# Shaping a minibinder for a 4'-phosphopantetheinyl transferase domain

A tryptophan on one of the target's helices stands out at this site, meeting aromatic and acidic binder side chains on a surface that also carries leucines and arginines. The target is a 4'-phosphopantetheinyl transferase domain-containing protein from Actinomycetes, and its partner is a 68-residue minibinder.

Target sequence: MRVAVAAIDDVELHPADVQAAAHLSVVRAHEYAAARGLLRSLLAELGEVKIAVRESGQPYLPDHSDLSISLAHDGGYVAAACRRGKGLGVGVDVQLPVSASPGLLRRCGVGELAELPEGERDLEFAWVWTVQEACVKATGEGLSGRPWTIPVARGQASGTWRGVRWSRLRHSAVPVSVAFLEAP

Starting design: MTELEKKRILIQAFINRGMSPEQAEAQWEKQKATGLFDDEDIEFLSEIDYSDVGYTVDENGKLVKIKK

Structure prediction before any mutation:
């Protein structure tokens, strides 16, 4: 399994990805293309690859069914992950701290974070959300998997959920987490 | 929350997560048919900070590109 995180300005853009992003706003188009450019750098040994999108919005490699991929973006950062093994899903997510209202905290199962100083609260919520999003990307469910229901304890660095193994990339300058399906 | 407001929130969330406008419209129709996301889920999504995706939904429920 390979994972990378980068600021969008540090990523070389591929013309096909720029074209595919043309329908998005300027900022989102840059993030879209940069996430794919970052993935292409992880897959450089394969040469040119076609990147498609499932009905769920999840990206995949139609010509490489033995690889699973995941892309994420937030606040001018992108993340990419890839994993070998047919049907062995992977998820990655990046989230910059947000103002975490009591409602957001409760829905994600971390209402106790409301007791923390604002900066600590918002940072920890972002970490929790990256885990929850990465997990449902690994299953391929996306938002339909209701990521806010996935239990993540304050400060928990790794865990398992319904056959998904996840971990925080705790050395990252911004909150980023990865998840992958455990082999049967 | 009105049906139009729900569509605006979900379309933005779907496109932000990689769906094309066409895929997001299809997913919205599935949501209308199944009720997969309840009002609480949709309210949660409206509160999550994410990038402007360049699309919205007009007063008639039609997906339209935001001109800048």

All structures and binding effects here are predictions from modelled interfaces, not measurements. Each candidate adds one mutation to the working design, the best sequence so far, and is compared with it.

## 1. G54P

Does G54P weaken binding to the target? Yes, predicted binding is far weaker.

The binder's Gly54 lies in a loop and grazes target Ser25, whereas proline grazes Leu24. The neighbouring binder residues Asp52 and Val53 lose their backbone hydrogen bonds to Ser25, and binder Asn16 loses its bond to target His73. Proline's ring probably prevents the backbone shape that this loop needs.

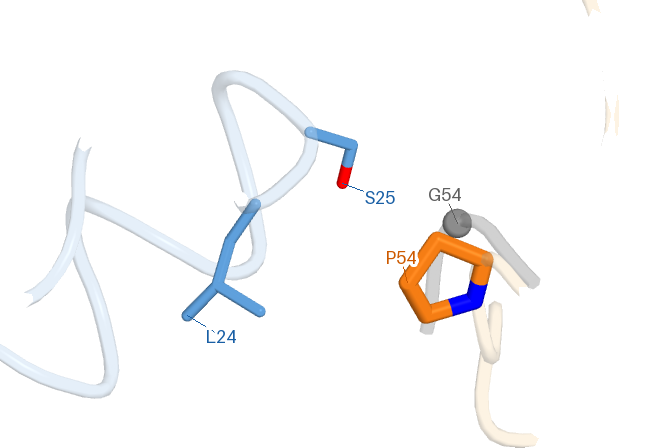
G54P, with the old residue in gray, the new one in orange, and target Leu24 and Ser25 in blue. Throughout, dashed lines are the polar contacts of just the one model drawn; the discussion ignores those that don't recur across predictions.

## 2. R17Y

Suppose R17Y is introduced: is binding predicted to drop? Yes, and steeply.

Arg17, in the binder's first helix, forms a salt bridge with target Glu133 and rests against Leu143. Tyrosine hydrogen-bonds to Glu133 and touches Gly142 and Leu143, but carries no charge. Despite new salt bridges elsewhere, contacts with target His73, Phe125 and Ser25 are lost. A neutral hydrogen bond seems a poor substitute for the charge pair.

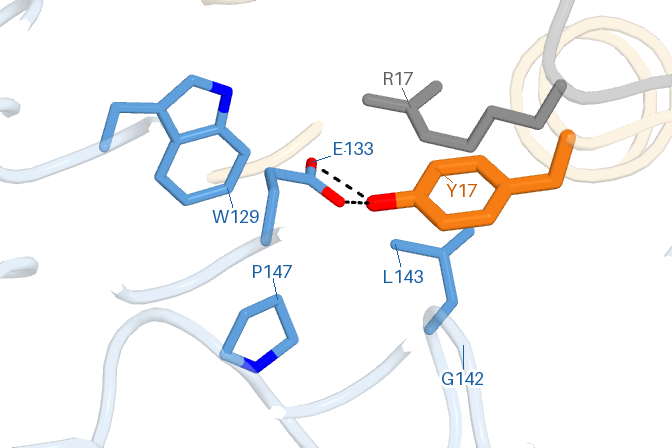
R17Y among target Trp129, Glu133, Gly142, Leu143 and Pro147.

## 3. K65Q

Is the K65Q variant's binding stronger or weaker? The prediction is stronger.

Lys65, on the binder's second strand, lies against target His23. Glutamine instead hydrogen-bonds to that histidine's backbone. Its neutral amide suits an exposed peptide group, and this more specific contact may explain the gain. K65Q enters the working design.

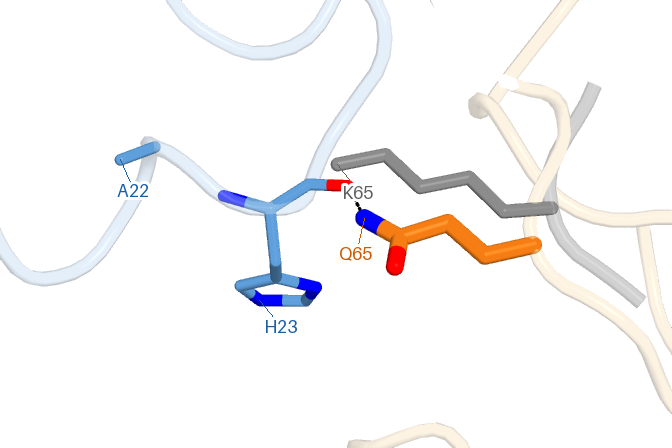
K65Q beside target Ala22 and His23.

## 4. N16G

What is the expected outcome of N16G? Binding is probably greatly diminished.

Asn16, in the binder's first helix, hydrogen-bonds to target Arg28 and His73 through its side chain, and to Arg28 through its backbone. The glycine variant cannot be placed reliably on the target, so its contacts are unknown. Losing the amide is a plausible cause, and glycine may also loosen the helix.

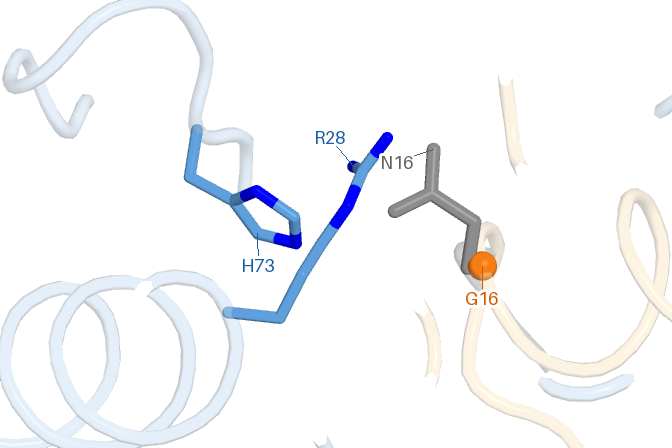
N16G with target Arg28 and His73.

## 5. T56D

Is T56D a help, a hindrance or neither? Neither, really, as predicted binding is about the same.

On the binder's first strand, neither Thr56 nor the aspartate replacing it keeps a consistent contact with the target. The added charge apparently has little to attract or repel there. The working design retains threonine.

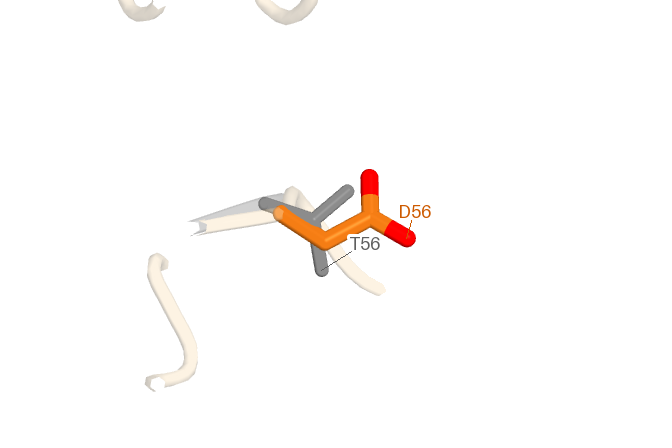
T56D, with no target residue near enough to be drawn.

## 6. A26K

Does A26K make this a weaker binder? No, computed binding is essentially unchanged.

Ala26, in the binder's second helix, has no lasting contact with the target. Lysine just reaches target Glu55, but the opposite charges form no salt bridge. So glancing an encounter probably adds little, and alanine stays.

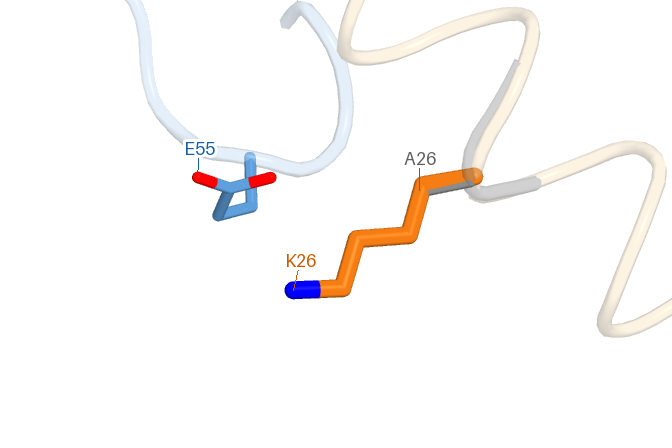
A26K near target Glu55.

## 7. A13G

If A13G is made, is binding predicted to fall? Yes, by a large margin.

Ala13, in the binder's first helix, only brushes target Leu143, and glycine does the same. The contacts do not explain the result. Alanine favors a helix much more than glycine does, so the mutation may unsettle the segment carrying binder Asn16 and Arg17.

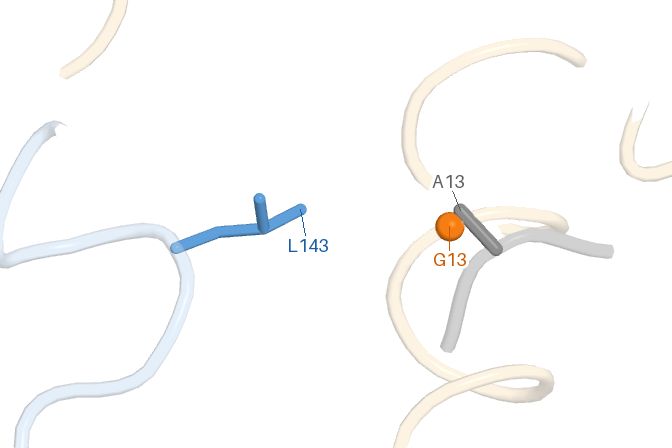
A13G next to target Leu143.

## 8. L36K

Which word fits binding with L36K, stronger or weaker? Much weaker, as modelled.

Leu36, in a binder loop, sits against target Ser144. Lysine keeps that contact, adds a hydrogen bond to the serine, and bonds through its backbone to target Arg146. Elsewhere, target Glu55 gains a salt bridge with binder Lys30 but loses contact with binder Gln23, and binder Phe37 comes away from target Trp148. The new polar contacts may be too exposed to water to repay the lost packing.

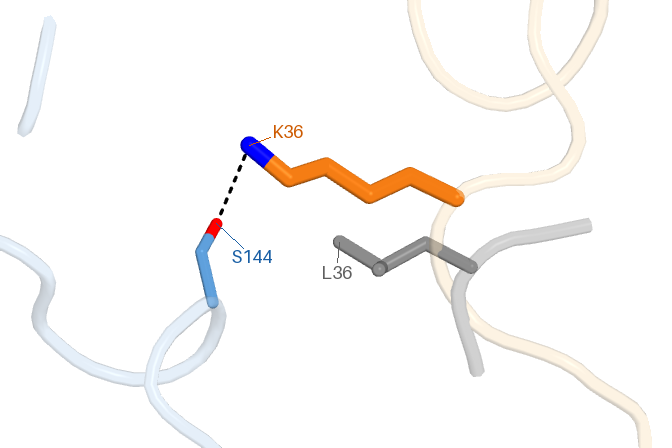
L36K alongside target Ser144.

## 9. D41E

What should be expected of D41E? Binding is probably diminished.

Asp41, in the binder's third helix, forms salt bridges with target Arg107 and Arg146 and lies against Trp148. Glutamate keeps Arg146 and Trp148 but gives up Arg107. Binder Asp38 also loses its bridge to Arg107, and binder Tyr55 its hydrogen bond to target His23, though binder Ile48 gains contact with target Leu104. With the charge unchanged, the shorter acid seems better placed to serve both arginines.

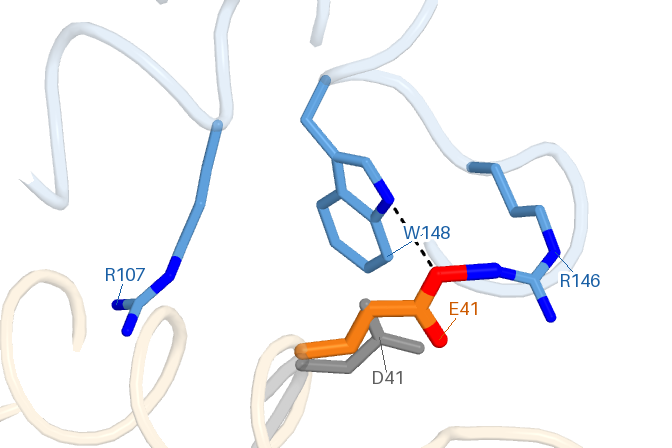
D41E with target Arg107, Arg146 and Trp148.

## 10. F14P

What is the verdict on F14P: help, hindrance or neither? It is a major hindrance to predicted binding.

In the working design, Phe14 of the first helix makes only light contact with target Leu143. With proline, no dependable bound arrangement emerges. Proline lacks the backbone hydrogen that a helix relies on, so damage to the fold may matter more than removal of the aromatic ring.

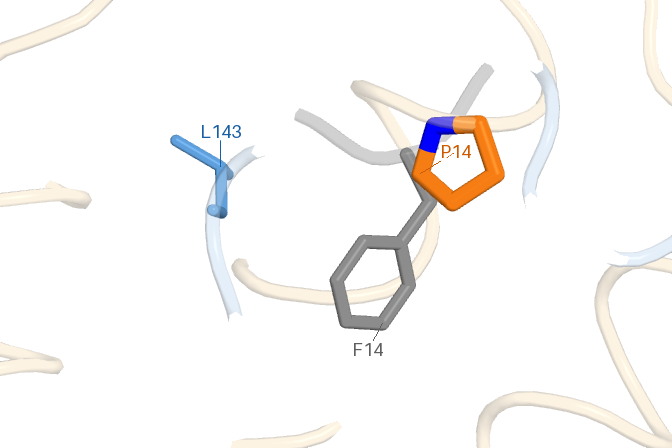
F14P near target Leu143.

## 11. F44R

Does F44R weaken the binder's hold? Yes, it is predicted to be far weaker.

Phe44, in the binder's third helix, fits among target Leu104, Arg107, Cys108, Trp129 and Trp148. How the arginine variant would sit is uncertain. A positive charge is probably unwelcome in this largely nonpolar pocket, especially beside Arg107.

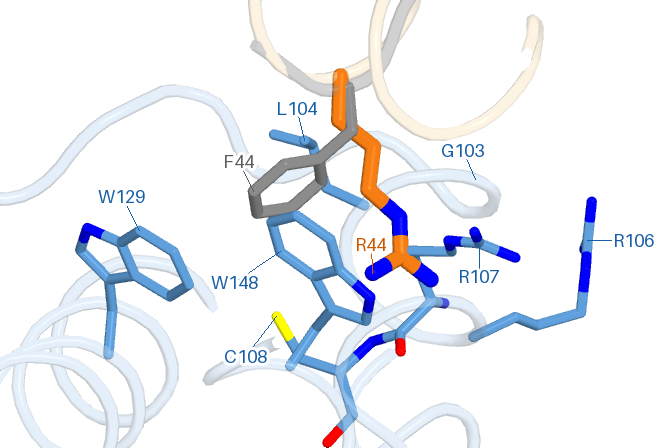
F44R laid onto the earlier design's pose, with target residues including Leu104, Arg107, Cys108, Trp129 and Trp148.

## 12. N16Y

Assuming N16Y is introduced, is binding predicted to drop? Yes, sharply.

Tyrosine replaces the small amide with which binder Asn16 hydrogen-bonds to target Arg28 and His73, and the modelled complex is too uncertain to show new contacts. Since glycine also fares badly, the position appears to need asparagine's particular reach and bonding geometry.

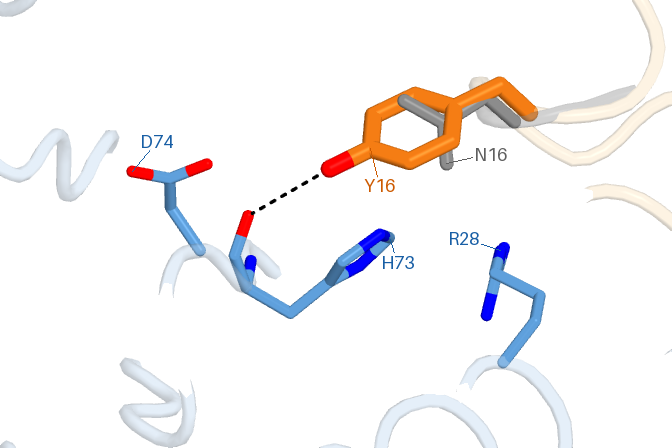
N16Y beside target Arg28, His73 and Asp74.

## 13. F44A

Does F44A leave binding stronger or weaker? Far weaker, by prediction.

Of the pocket that surrounds binder Phe44, alanine touches only target Arg107, leaving Leu104, Cys108, Trp129 and Trp148 behind. Binder Ile48 also parts from target Phe125, binder Tyr55 loses its hydrogen bond to target His23, and contacts shift around target Arg28 and His73. A methyl group is probably too small to fill the pocket.

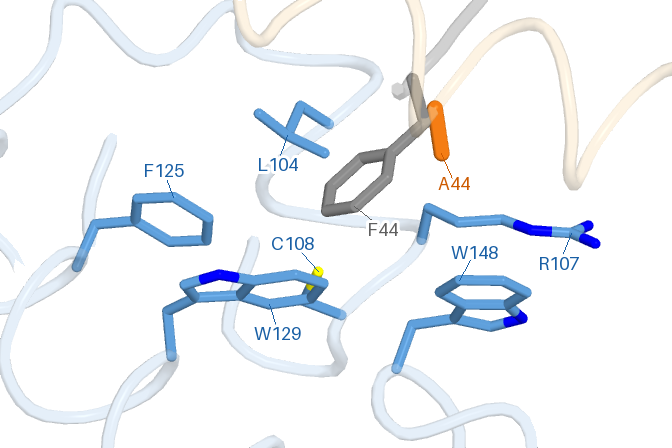
F44A among target Leu104, Arg107, Cys108, Phe125, Trp129 and Trp148.

## 14. R17Q

What binding outcome is expected for R17Q? Probably a large loss.

Glutamine at binder position 17 touches target Gly142 and Leu143 and hydrogen-bonds to the Leu143 backbone, but arginine's salt bridge to Glu133 is gone. As with tyrosine, contacts with target His73, Phe125 and Ser25 disappear while binder Asp52 gains a bridge to target Arg28. Both neutral replacements fare poorly, which suggests that pairing with Glu133 helps seat the whole binder.

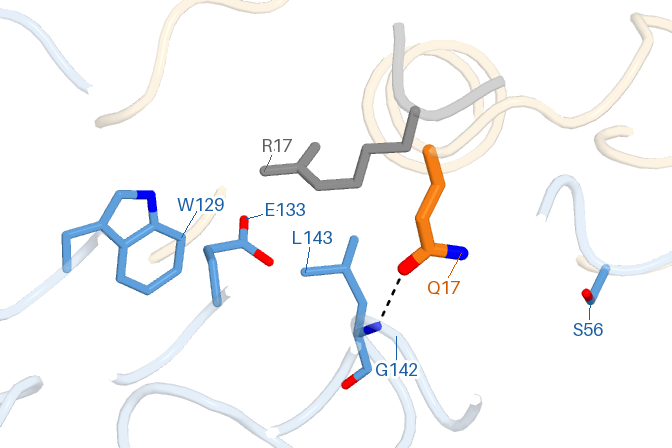
R17Q with target Ser56, Trp129, Glu133, Gly142 and Leu143.

## 15. F37L

Would F37L help, hinder or do neither? Neither, since modelled binding stays about level.

Phe37, in a binder loop, nestles against target Leu143 and Trp148, and leucine reaches both as well. Nonpolar bulk appears sufficient here, with or without an aromatic ring. The working design keeps phenylalanine.

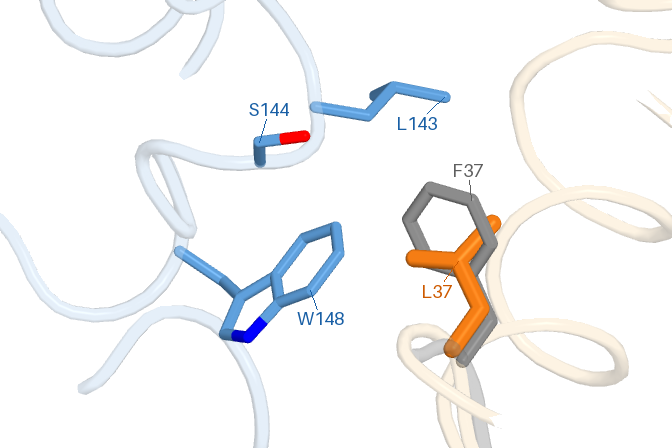
F37L beside target Leu143, Ser144 and Trp148.

## 16. F44V

Does F44V make for a weaker binder? No, it is predicted to make a stronger one.

Though smaller than the binder's Phe44, valine still contacts target Leu104, Arg107, Cys108, Trp129 and Trp148. Binder Glu40 gains packing against Arg107, while binder Pro21 loses touch with target His23. These similar contacts do not fully explain the gain. Valine may fit more comfortably than phenylalanine while supplying bulk that alanine lacks and avoiding arginine's charge. F44V is carried forward.

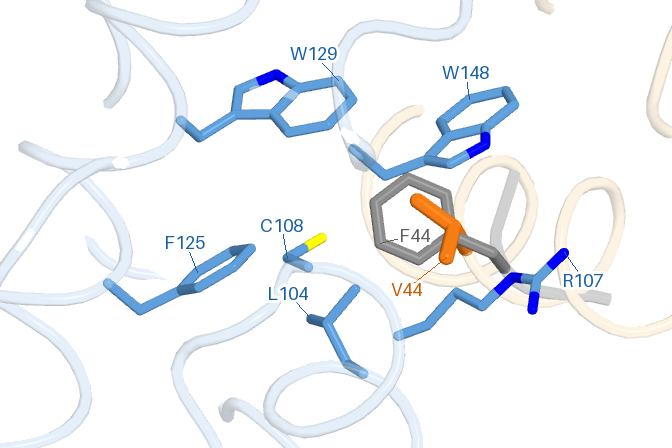
F44V among target Leu104, Arg107, Cys108, Phe125, Trp129 and Trp148.

## The final design

The best design overall combines K65Q and F44V. Its predicted binding is far better than that of the starting design, and its interface is modelled with confidence.

Final sequence: MTELEKKRILIQAFINRGMSPEQAEAQWEKQKATGLFDDEDIEVLSEIDYSDVGYTVDENGKLVQIKK

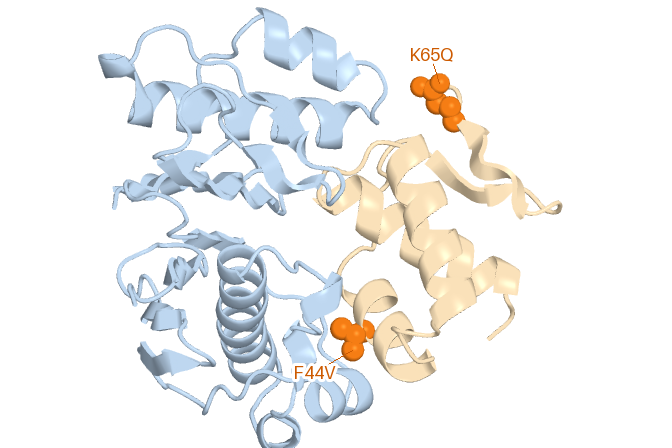
The whole final complex, with the target in pale blue, the binder in pale orange, and the side chains from F44V and K65Q as orange spheres.

## What this target wants from a binder

On the binder's first helix, the predictions favor specific polar partners: Asn16 for target Arg28 and His73, and positively charged Arg17 for target Glu133. On the third helix, they favor the short acid Asp41 between target Arg107 and Arg146, and a compact nonpolar side chain at position 44 for the pocket lined by target Trp129 and Trp148. Valine is the best of those tried there.

In the loop before that helix, binder position 36 does better with leucine than lysine, and position 37 accepts phenylalanine or leucine. Toward the binder's end, the predictions favor Gly54 beside the backbone bonds to target Ser25, and Gln65 for the backbone of target His23. Binder positions 26 and 56 tolerate the charges tried, without benefit.

The predictions argue against proline at binder positions 14 and 54, glycine at 13 and 16, a bulky ring at 16, neutral replacements at 17, a longer acid at 41, and a tiny or positively charged side chain at 44. In these candidates, extra polar contacts do not make up for losing the salt bridge to target Glu133 or the packing around target Trp148.